User: The target is a YbhB/YbcL family Raf kinase inhibitor-like protein from Microbacteriaceae.

Target sequence: MPNDPYEKLAPVPKLAVRAPFTNGDTLPDANVAPSHGGQGRSPALEWDAVDGAAAYLVTCYDPDAPTMSGFWHWVVYNIPGGVTSLPEGAGTGDEVDLPEGAKAGFNETLGREYRGAAPPAGHGPHRYFFTVSALDATLDIPDNLTGARVNFMAREHVIARGHVHAVFENTGA

Starting antibody Fv, numbered sequentially along each chain: VH: EVQLQESGPSLVKPSQTLSLTCSVTGDSKKKKAWSWIRKFPGNKLEYMGYIISKGTAFYHPSLKSRISITRDTSKNQHYLQLSSVTTEDTATYYCANVRLVYWGEGTLVTVSA VL: DIVLTQSPATLSVTPGDSVSLSCRASQSIMRLLHWYQQKSHESPRLLIKYATQLESGIPSRFSGSGSGTDFTLSINSVETEDFGMYFCQQKFSFPFTFGGGTKLEIK

A model of the two together, with the target as the first chain:
Amino acid sequence: MPNDPYEKLAPVPKLAVRAPFTNGDTLPDANVAPSHGGQGRSPALEWDAVDGAAAYLVTCYDPDAPTMSGFWHWVVYNIPGGVTSLPEGAGTGDEVDLPEGAKAGFNETLGREYRGAAPPAGHGPHRYFFTVSALDATLDIPDNLTGARVNFMAREHVIARGHVHAVFENTGA
Amino acid sequence: EVQLQESGPSLVKPSQTLSLTCSVTGDSKKKKAWSWIRKFPGNKLEYMGYIISKGTAFYHPSLKSRISITRDTSKNQHYLQLSSVTTEDTATYYCANVRLVYWGEGTLVTVSA
Amino acid sequence: DIVLTQSPATLSVTPGDSVSLSCRASQSIMRLLHWYQQKSHESPRLLIKYATQLESGIPSRFSGSGSGTDFTLSINSVETEDFGMYFCQQKFSFPFTFGGGTKLEIK
């Protein structure tokens, strides 16, 4: 059974998350790294507003990466509670290109941009989970945290969560 | 406050390369991601492309073979080059941030023999 | 490429009238539509982001609605400074295309 990144999280109500793909689809070339034939842009995302949300946390996480702890491709927190979408390409690496008040945490390469999918050849498909967590407060945390640490700091504030995932495989050819 | 200003020649001959500079002042955040947009006669807007913080640039597919967007962060400048121009490239050229909140004043470039 | 069709092409009105401008997308773009105003001899100005959110500093007589494929910009009680061009733009999928524009002019 593949690792379920949500299995051990405290249960919360689900929120609907939408992208240009649905669960199990091949990740579009737009969102795949240039080294693997893509363009490396973050996907457009939209989600349902959650009553009581002061903020949202949006992440892209690959649990199948060969690091013993996955690979965080994108970490955006403190998206204001009135904002329920991000455009394609929002993950430029400049925080000012995110909604006002939002912050970027570090991805697994210690940058703040969206990192496109780039799985090793011969691994089979990797799963890329785009998760939206509704928070009852903005996070007052250091600005240098990675995805696991941001989620840990947020865990007591999550009032709803949802996701959509896509898959991508490097066949090596 | 952030201000952008386009500069470059106002007249370019067909088959030459159009080269424009965008100079940025008042940007205490030292932004690295920037866009180029043009407006044709007849009020048609085209998003030509943008460059992101790590230096990757994205180009409109119709321009991909002839366009280059680059920057020099030490000068707070970014650049547009468009090769092999024709009269159909006559337009007002704007630089802007990626969110299209801050726009330059625009510069009219006429391509004619 | 995603095509945005704006209608009408020209809208002639008297100051004080209330108007609606249409933008229709060739496929669903969710709520990822922005509206811009461009007056003569000026650069474009962002009015509405994400279909419905008013940009800071924009008068409250402007509003936006819609999702999916059909979007509307509304101006309640047009003022003389509102005459000019209005463009929609999608940010759902690159290239980030603009509509053809609606000219709002004095009758």

Advisor: Every structure and binding outcome here is predicted, and none has been measured.

User: Heavy Arg99 touches target Asp97, and light Leu32 rests on target Ala44 and Pro87. Does heavy R99T/light L32F hurt or help binding?

Advisor: It is predicted to hurt badly. No reliable bound arrangement emerges, so contacts cannot explain why. The start remains the reference, the best design so far.

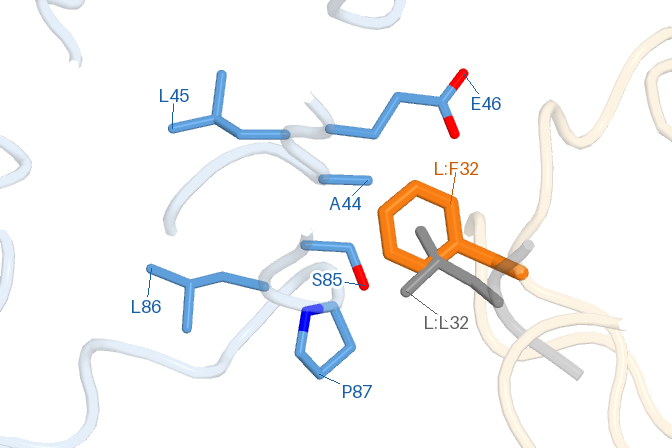
Light L32F, old side chain gray and new orange, is shown with target Ala44, Leu86 and Pro87 in blue. The close-ups each come from a single predicted structure, whose polar contacts are dashed; only those that persist from model to model count as bonds in the text.

User: Heavy Phe58 touches target Arg41. Light Arg31 salt-bridges target Glu46 and hydrogen-bonds to target Trp47 and Thr84. Does heavy F58D/light R31L lose affinity?

Advisor: Yes, predicted affinity falls sharply. Heavy Asp58 gains a salt bridge to target Arg41, but light Leu31 loses arginine's side-chain bonds. The pose shifts and heavy-chain contacts with target Thr92 and Val96 disappear, probably outweighing the gain.

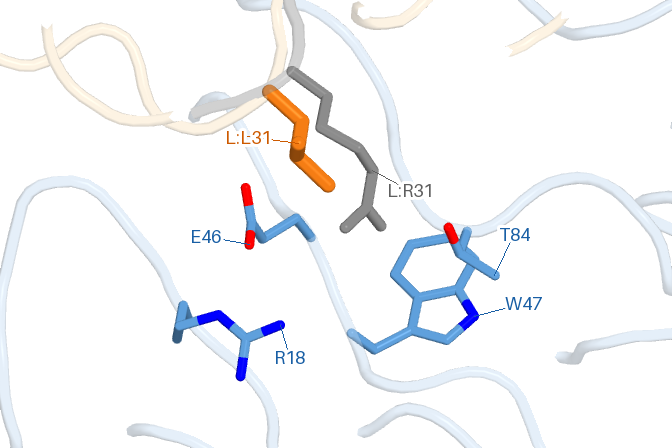
Light R31L is shown with target Arg18, Glu46, Trp47 and Thr84.

User: Light Arg31 also lies near target Arg18, and heavy Arg99 meets target Asp97. Does heavy R99K/light R31H retain less affinity than the reference?

Advisor: No, it is predicted to hold more, and becomes the reference. Heavy Lys99 adds a hydrogen bond to the backbone of target Leu98. Light His31 hydrogen-bonds to target Glu46 and probably eases repulsion from target Arg18. Either edit could be responsible.

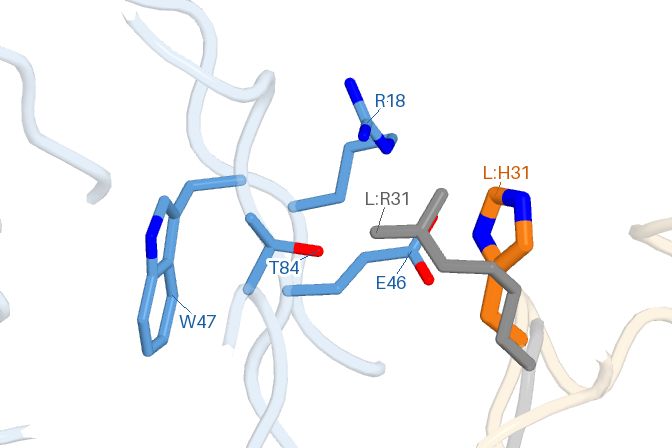
Light R31H is shown with target Arg18 and Glu46.

User: Light Lys91 touches target Pro87, bonds backbone to backbone with target Glu88 and salt-bridges target Asp97. Light Phe92 lies against target Pro20. What does light K91R/F92R do?

Advisor: It impairs predicted binding. The arginines keep those contacts except Pro87, and heavy Val98 leaves target Asp97. Poorer nonpolar packing is a plausible cause.

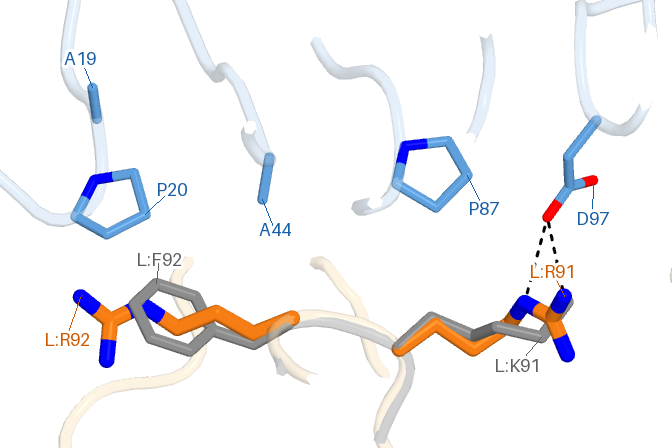
Light K91R/F92R is shown with target Pro20, Pro87 and Asp97.

User: Heavy Ile52 touches target Thr92 and Val96, and heavy Phe58 touches target Arg41 and Thr92. Before I order heavy I52H/F58W, does it hurt binding?

Advisor: Yes, modelled binding suffers. Heavy His52 hydrogen-bonds to target Thr92 but leaves Val96, while heavy Trp58 trades target Thr92 for Gly89. Packing against target Asp97 and Glu88 also diminishes, so the new rings may disturb the wider fit.

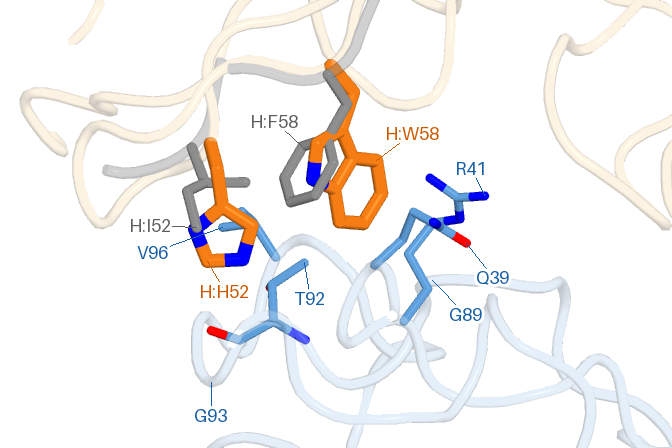
Heavy I52H/F58W is shown with target Arg41, Gly89, Thr92 and Val96.

User: Light Gln53 hydrogen-bonds to the backbone of target Gly82. Light Phe94 meets target Arg41 and bonds through its backbone to target Glu88. Would light Q53N/F94Y raise or lower binding?

Advisor: It is expected to raise it, and this mutant becomes the reference. Light Tyr94 keeps the same contacts and light Asn53 only grazes target Gly82, so the contacts leave the gain unexplained.

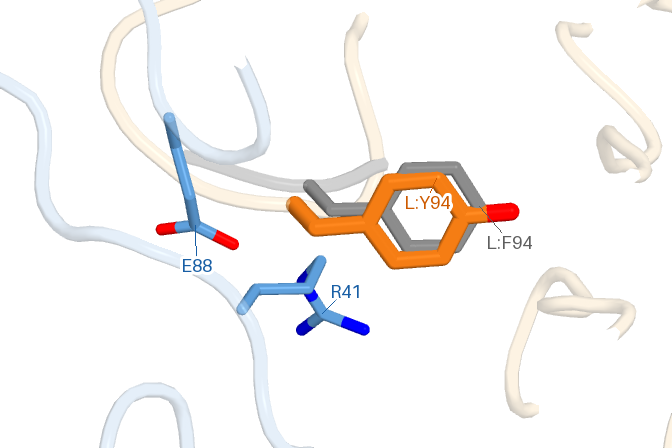
Light F94Y is shown with target Arg41 and Glu88.

User: Heavy Ile52 touches target Thr92, and light Met30 lies across target Arg18, Ala44 and Glu46. Does heavy I52F/light M30K hurt or help?

Advisor: It hurts greatly in the prediction, which finds no dependable pose. The phenylalanine may crowd target Thr92, or target Arg18 may repel the lysine.

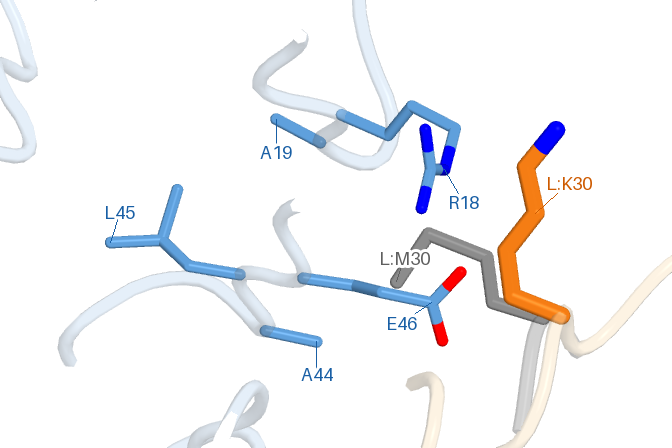
Light M30K, overlaid on the reference pose, is shown with target Arg18, Ala44 and Glu46.

User: Light Lys91 contacts target Pro87 and Glu88, and light Phe92 contacts target Pro20. Does light K91R/F92V lose affinity?

Advisor: Yes, much predicted affinity is lost. Light Arg91 keeps only the backbone bond, and light Val92 touches target Ala44 instead. Losing the proline contacts probably matters, as may lost heavy-chain contacts with target Val96, Asp97 and Glu113.

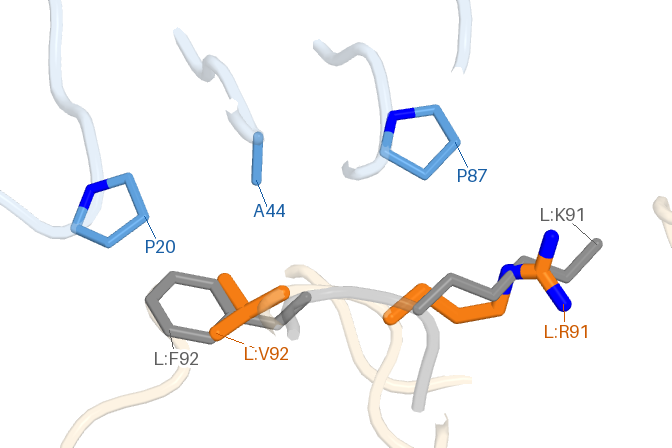
Light K91R/F92V is shown with target Pro20, Ala44 and Pro87.

User: Heavy Lys99 hydrogen-bonds to the target backbone at Val96 and Leu98, while light Lys91 meets target Pro87 and Glu88. Does heavy K99S/light K91Y retain less affinity?

Advisor: Yes, far less is predicted, with no trustworthy pose. Serine is probably too short for lysine's bonds, and tyrosine may be too bulky.

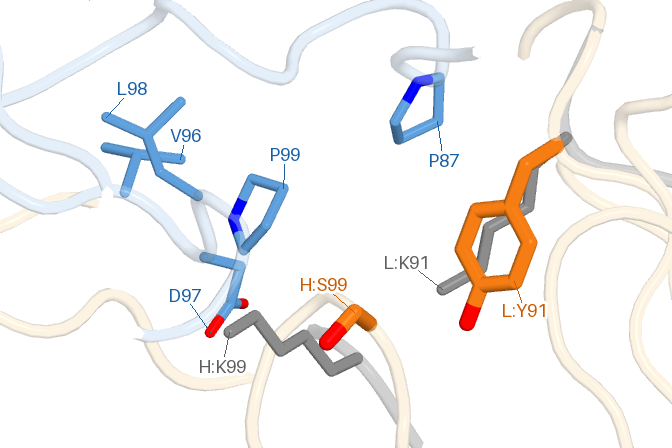
Heavy K99S/light K91Y is shown with target Pro87, Val96, Asp97 and Leu98.

User: Heavy Lys29 touches target Val96, and light Leu32 touches target Ala44 and Pro87. Explain what heavy K29S/light L32F does.

Advisor: It severely impairs modelled binding. Neither mutant carrying light Phe32 finds a convincing pose, suggesting the ring is too large, though it never appears alone.

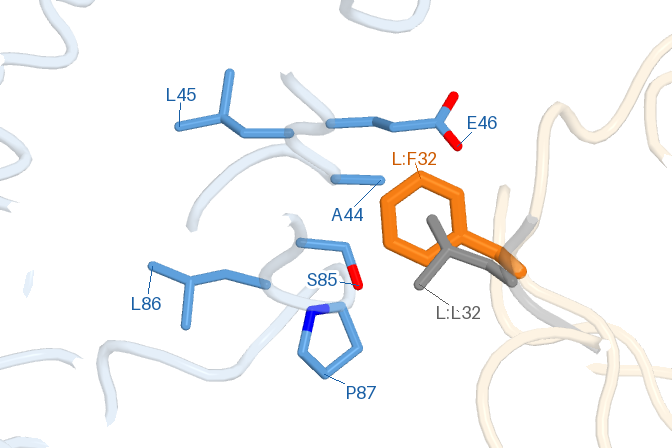
Light L32F is shown with target Ala44, Ser85, Leu86 and Pro87.

User: Heavy Lys32 touches target Val96, and light Met30 touches target Arg18, Ala44 and Glu46. Before I order heavy K32Y/light M30F, does it hurt?

Advisor: No, it is predicted to help, and becomes the reference. Heavy Tyr32 stays on target Val96, though heavy Lys29 leaves it. Light Phe30 covers target Arg18, Ala19 and Glu46. Light Leu32 adds target Ser85 and Leu86, and light Tyr50 adds target Val83, suggesting a snugger light chain.

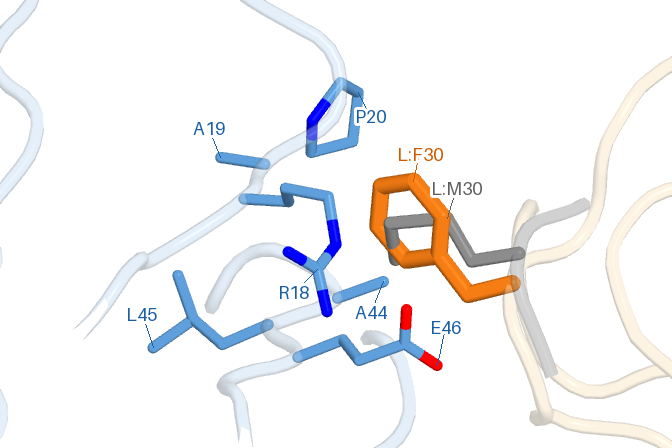
Light M30F is shown with target Arg18, Ala19, Ala44 and Glu46.

User: Heavy Val98 rests on target Asp97, and light Lys91 on target Pro87. Would heavy V98K/light K91R raise or lower binding?

Advisor: It is expected to lower it greatly. Heavy Lys98 bonds to the backbone of target Gly89 instead, light Arg91 leaves target Pro87, and light Tyr50 leaves target Val83 and Ser85. The new bond apparently cannot replace that packing.

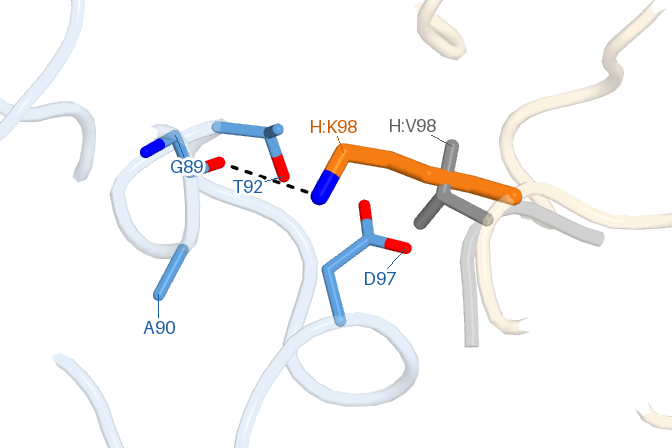
Heavy V98K is shown with target Gly89 and Asp97.

User: Heavy Ile52 meets target Thr92, and light Lys91 meets target Pro87 and Glu88. Does heavy I52T/light K91R hurt or help?

Advisor: It hurts predicted binding badly. Heavy Thr52 still touches target Thr92, but light Arg91 again loses target Pro87. That recurring loss makes arginine the suspect, without clearing threonine.

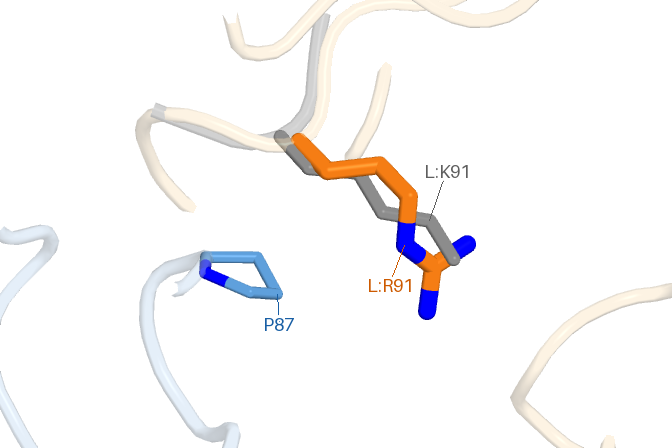
Light K91R is shown with target Pro87.

User: Heavy Ser53 hydrogen-bonds to target Asp94, and light Ser93 brushes target Glu88. Does heavy S53D/light S93T lose affinity?

Advisor: Yes, computed affinity drops steeply. Light Thr93 stays marginal, while heavy Asp53 loses the bond, probably through repulsion between carboxylates. Heavy-chain hydrogen bonds to target Val96 and Asp97 also vanish, despite some new packing.

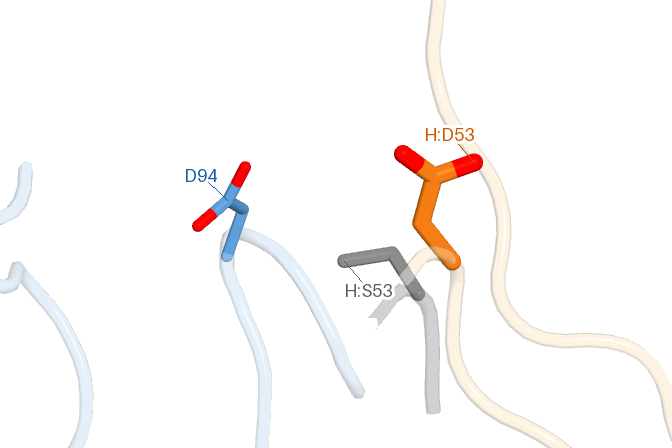
Heavy S53D is shown with target Asp94.

User: Heavy Tyr32 touches target Val96, and heavy Ser53 bonds to target Asp94. Does heavy Y32W/S53Y retain less affinity?

Advisor: Yes, it is predicted to retain less. Neither new ring holds a stable target contact, and heavy Lys54 loses its salt bridge to target Glu113. The replacements may be too bulky.

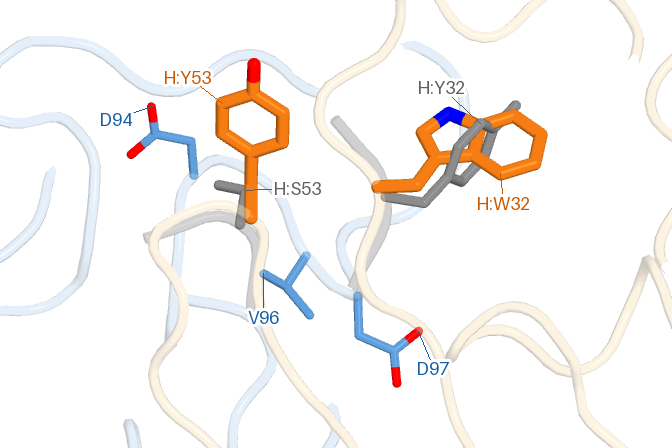
Heavy Y32W/S53Y is shown with target Asp94, Val96 and Asp97.

User: Light Leu32 nestles among target Ala44, Ser85, Leu86 and Pro87, and light Phe96 touches target Glu88. What does light L32A/F96R do?

Advisor: It greatly impairs predicted binding, leaving the pose uncertain. Alanine probably leaves a gap, and arginine may not replace the ring's packing despite the nearby negative charge.

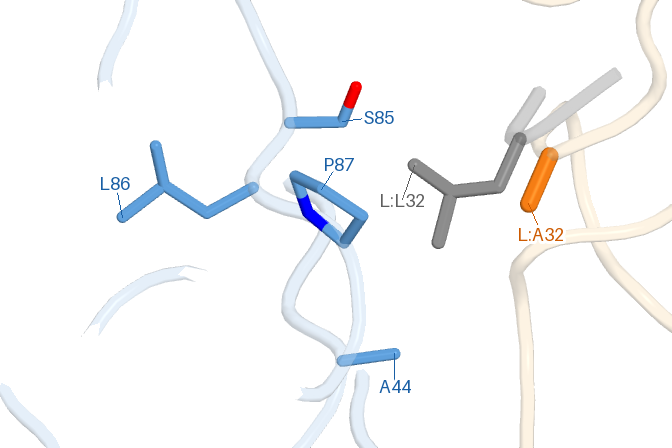
Light L32A is shown with target Ala44, Ser85, Leu86 and Pro87.

User: Light Ser93 skims target Glu88, and light Phe96 rests against it. Before I order light S93N/F96L, does it hurt?

Advisor: Yes, modelled binding suffers heavily. Light Asn93 stays marginal and light Leu96 loses target Glu88, although light Tyr94 now leans on it. Heavy-chain contacts with target Arg41, Asp94 and Asp97 are lost too, so light Phe96 may help seat both chains.

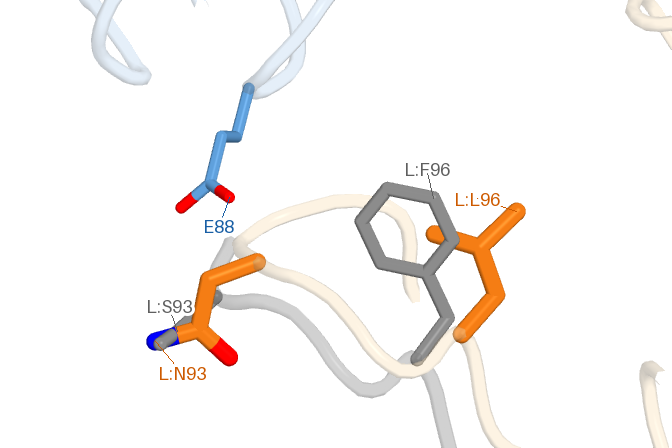
Light S93N/F96L is shown with target Glu88.

User: Which design is best overall?

Advisor: The mutant carrying heavy K32Y/R99K and light M30F/R31H/Q53N/F94Y is predicted to bind far better than the start, with a confidently modelled interface.

Its sequence: VH: EVQLQESGPSLVKPSQTLSLTCSVTGDSKKKYAWSWIRKFPGNKLEYMGYIISKGTAFYHPSLKSRISITRDTSKNQHYLQLSSVTTEDTATYYCANVKLVYWGEGTLVTVSA VL: DIVLTQSPATLSVTPGDSVSLSCRASQSIFHLLHWYQQKSHESPRLLIKYATNLESGIPSRFSGSGSGTDFTLSINSVETEDFGMYFCQQKFSYPFTFGGGTKLEIK

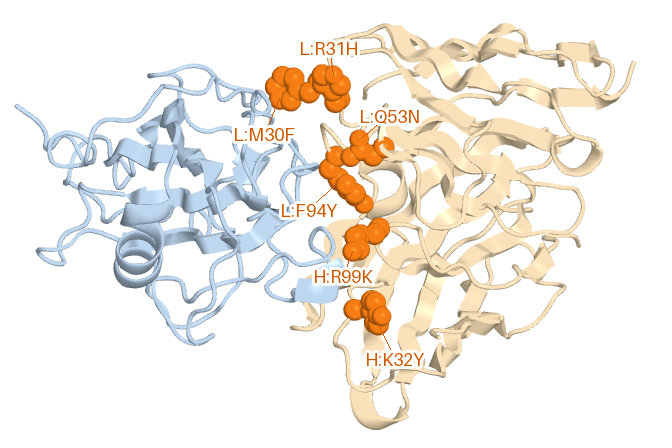
The final complex shows the target in pale blue, the binder in pale orange and changed side chains as orange spheres.

User: What does this target want from a binder?

Advisor: On the light chain, the predictions favor an aromatic at 30 against target Arg18, a hydrogen-bonding histidine at 31 for target Glu46, and mid-sized Leu32 with Lys91 against target Pro87. They also favor rings at light 92, 94 and 96, facing target Pro20, Arg41 and Glu88 respectively.

On the heavy chain, they favor Tyr32 on target Val96, Ile52 on target Thr92, Phe58 on target Arg41 and Val98 on target Asp97. Polar links come from small heavy Ser53 to target Asp94, positive heavy Lys54 to target Glu113, and long heavy Lys99 to the target backbone.

They disfavor arginine at light 91, a much larger or smaller light 32, a short heavy 99, and acid or bulk at heavy 53. Because the edits come in pairs, each single-position preference remains an inference.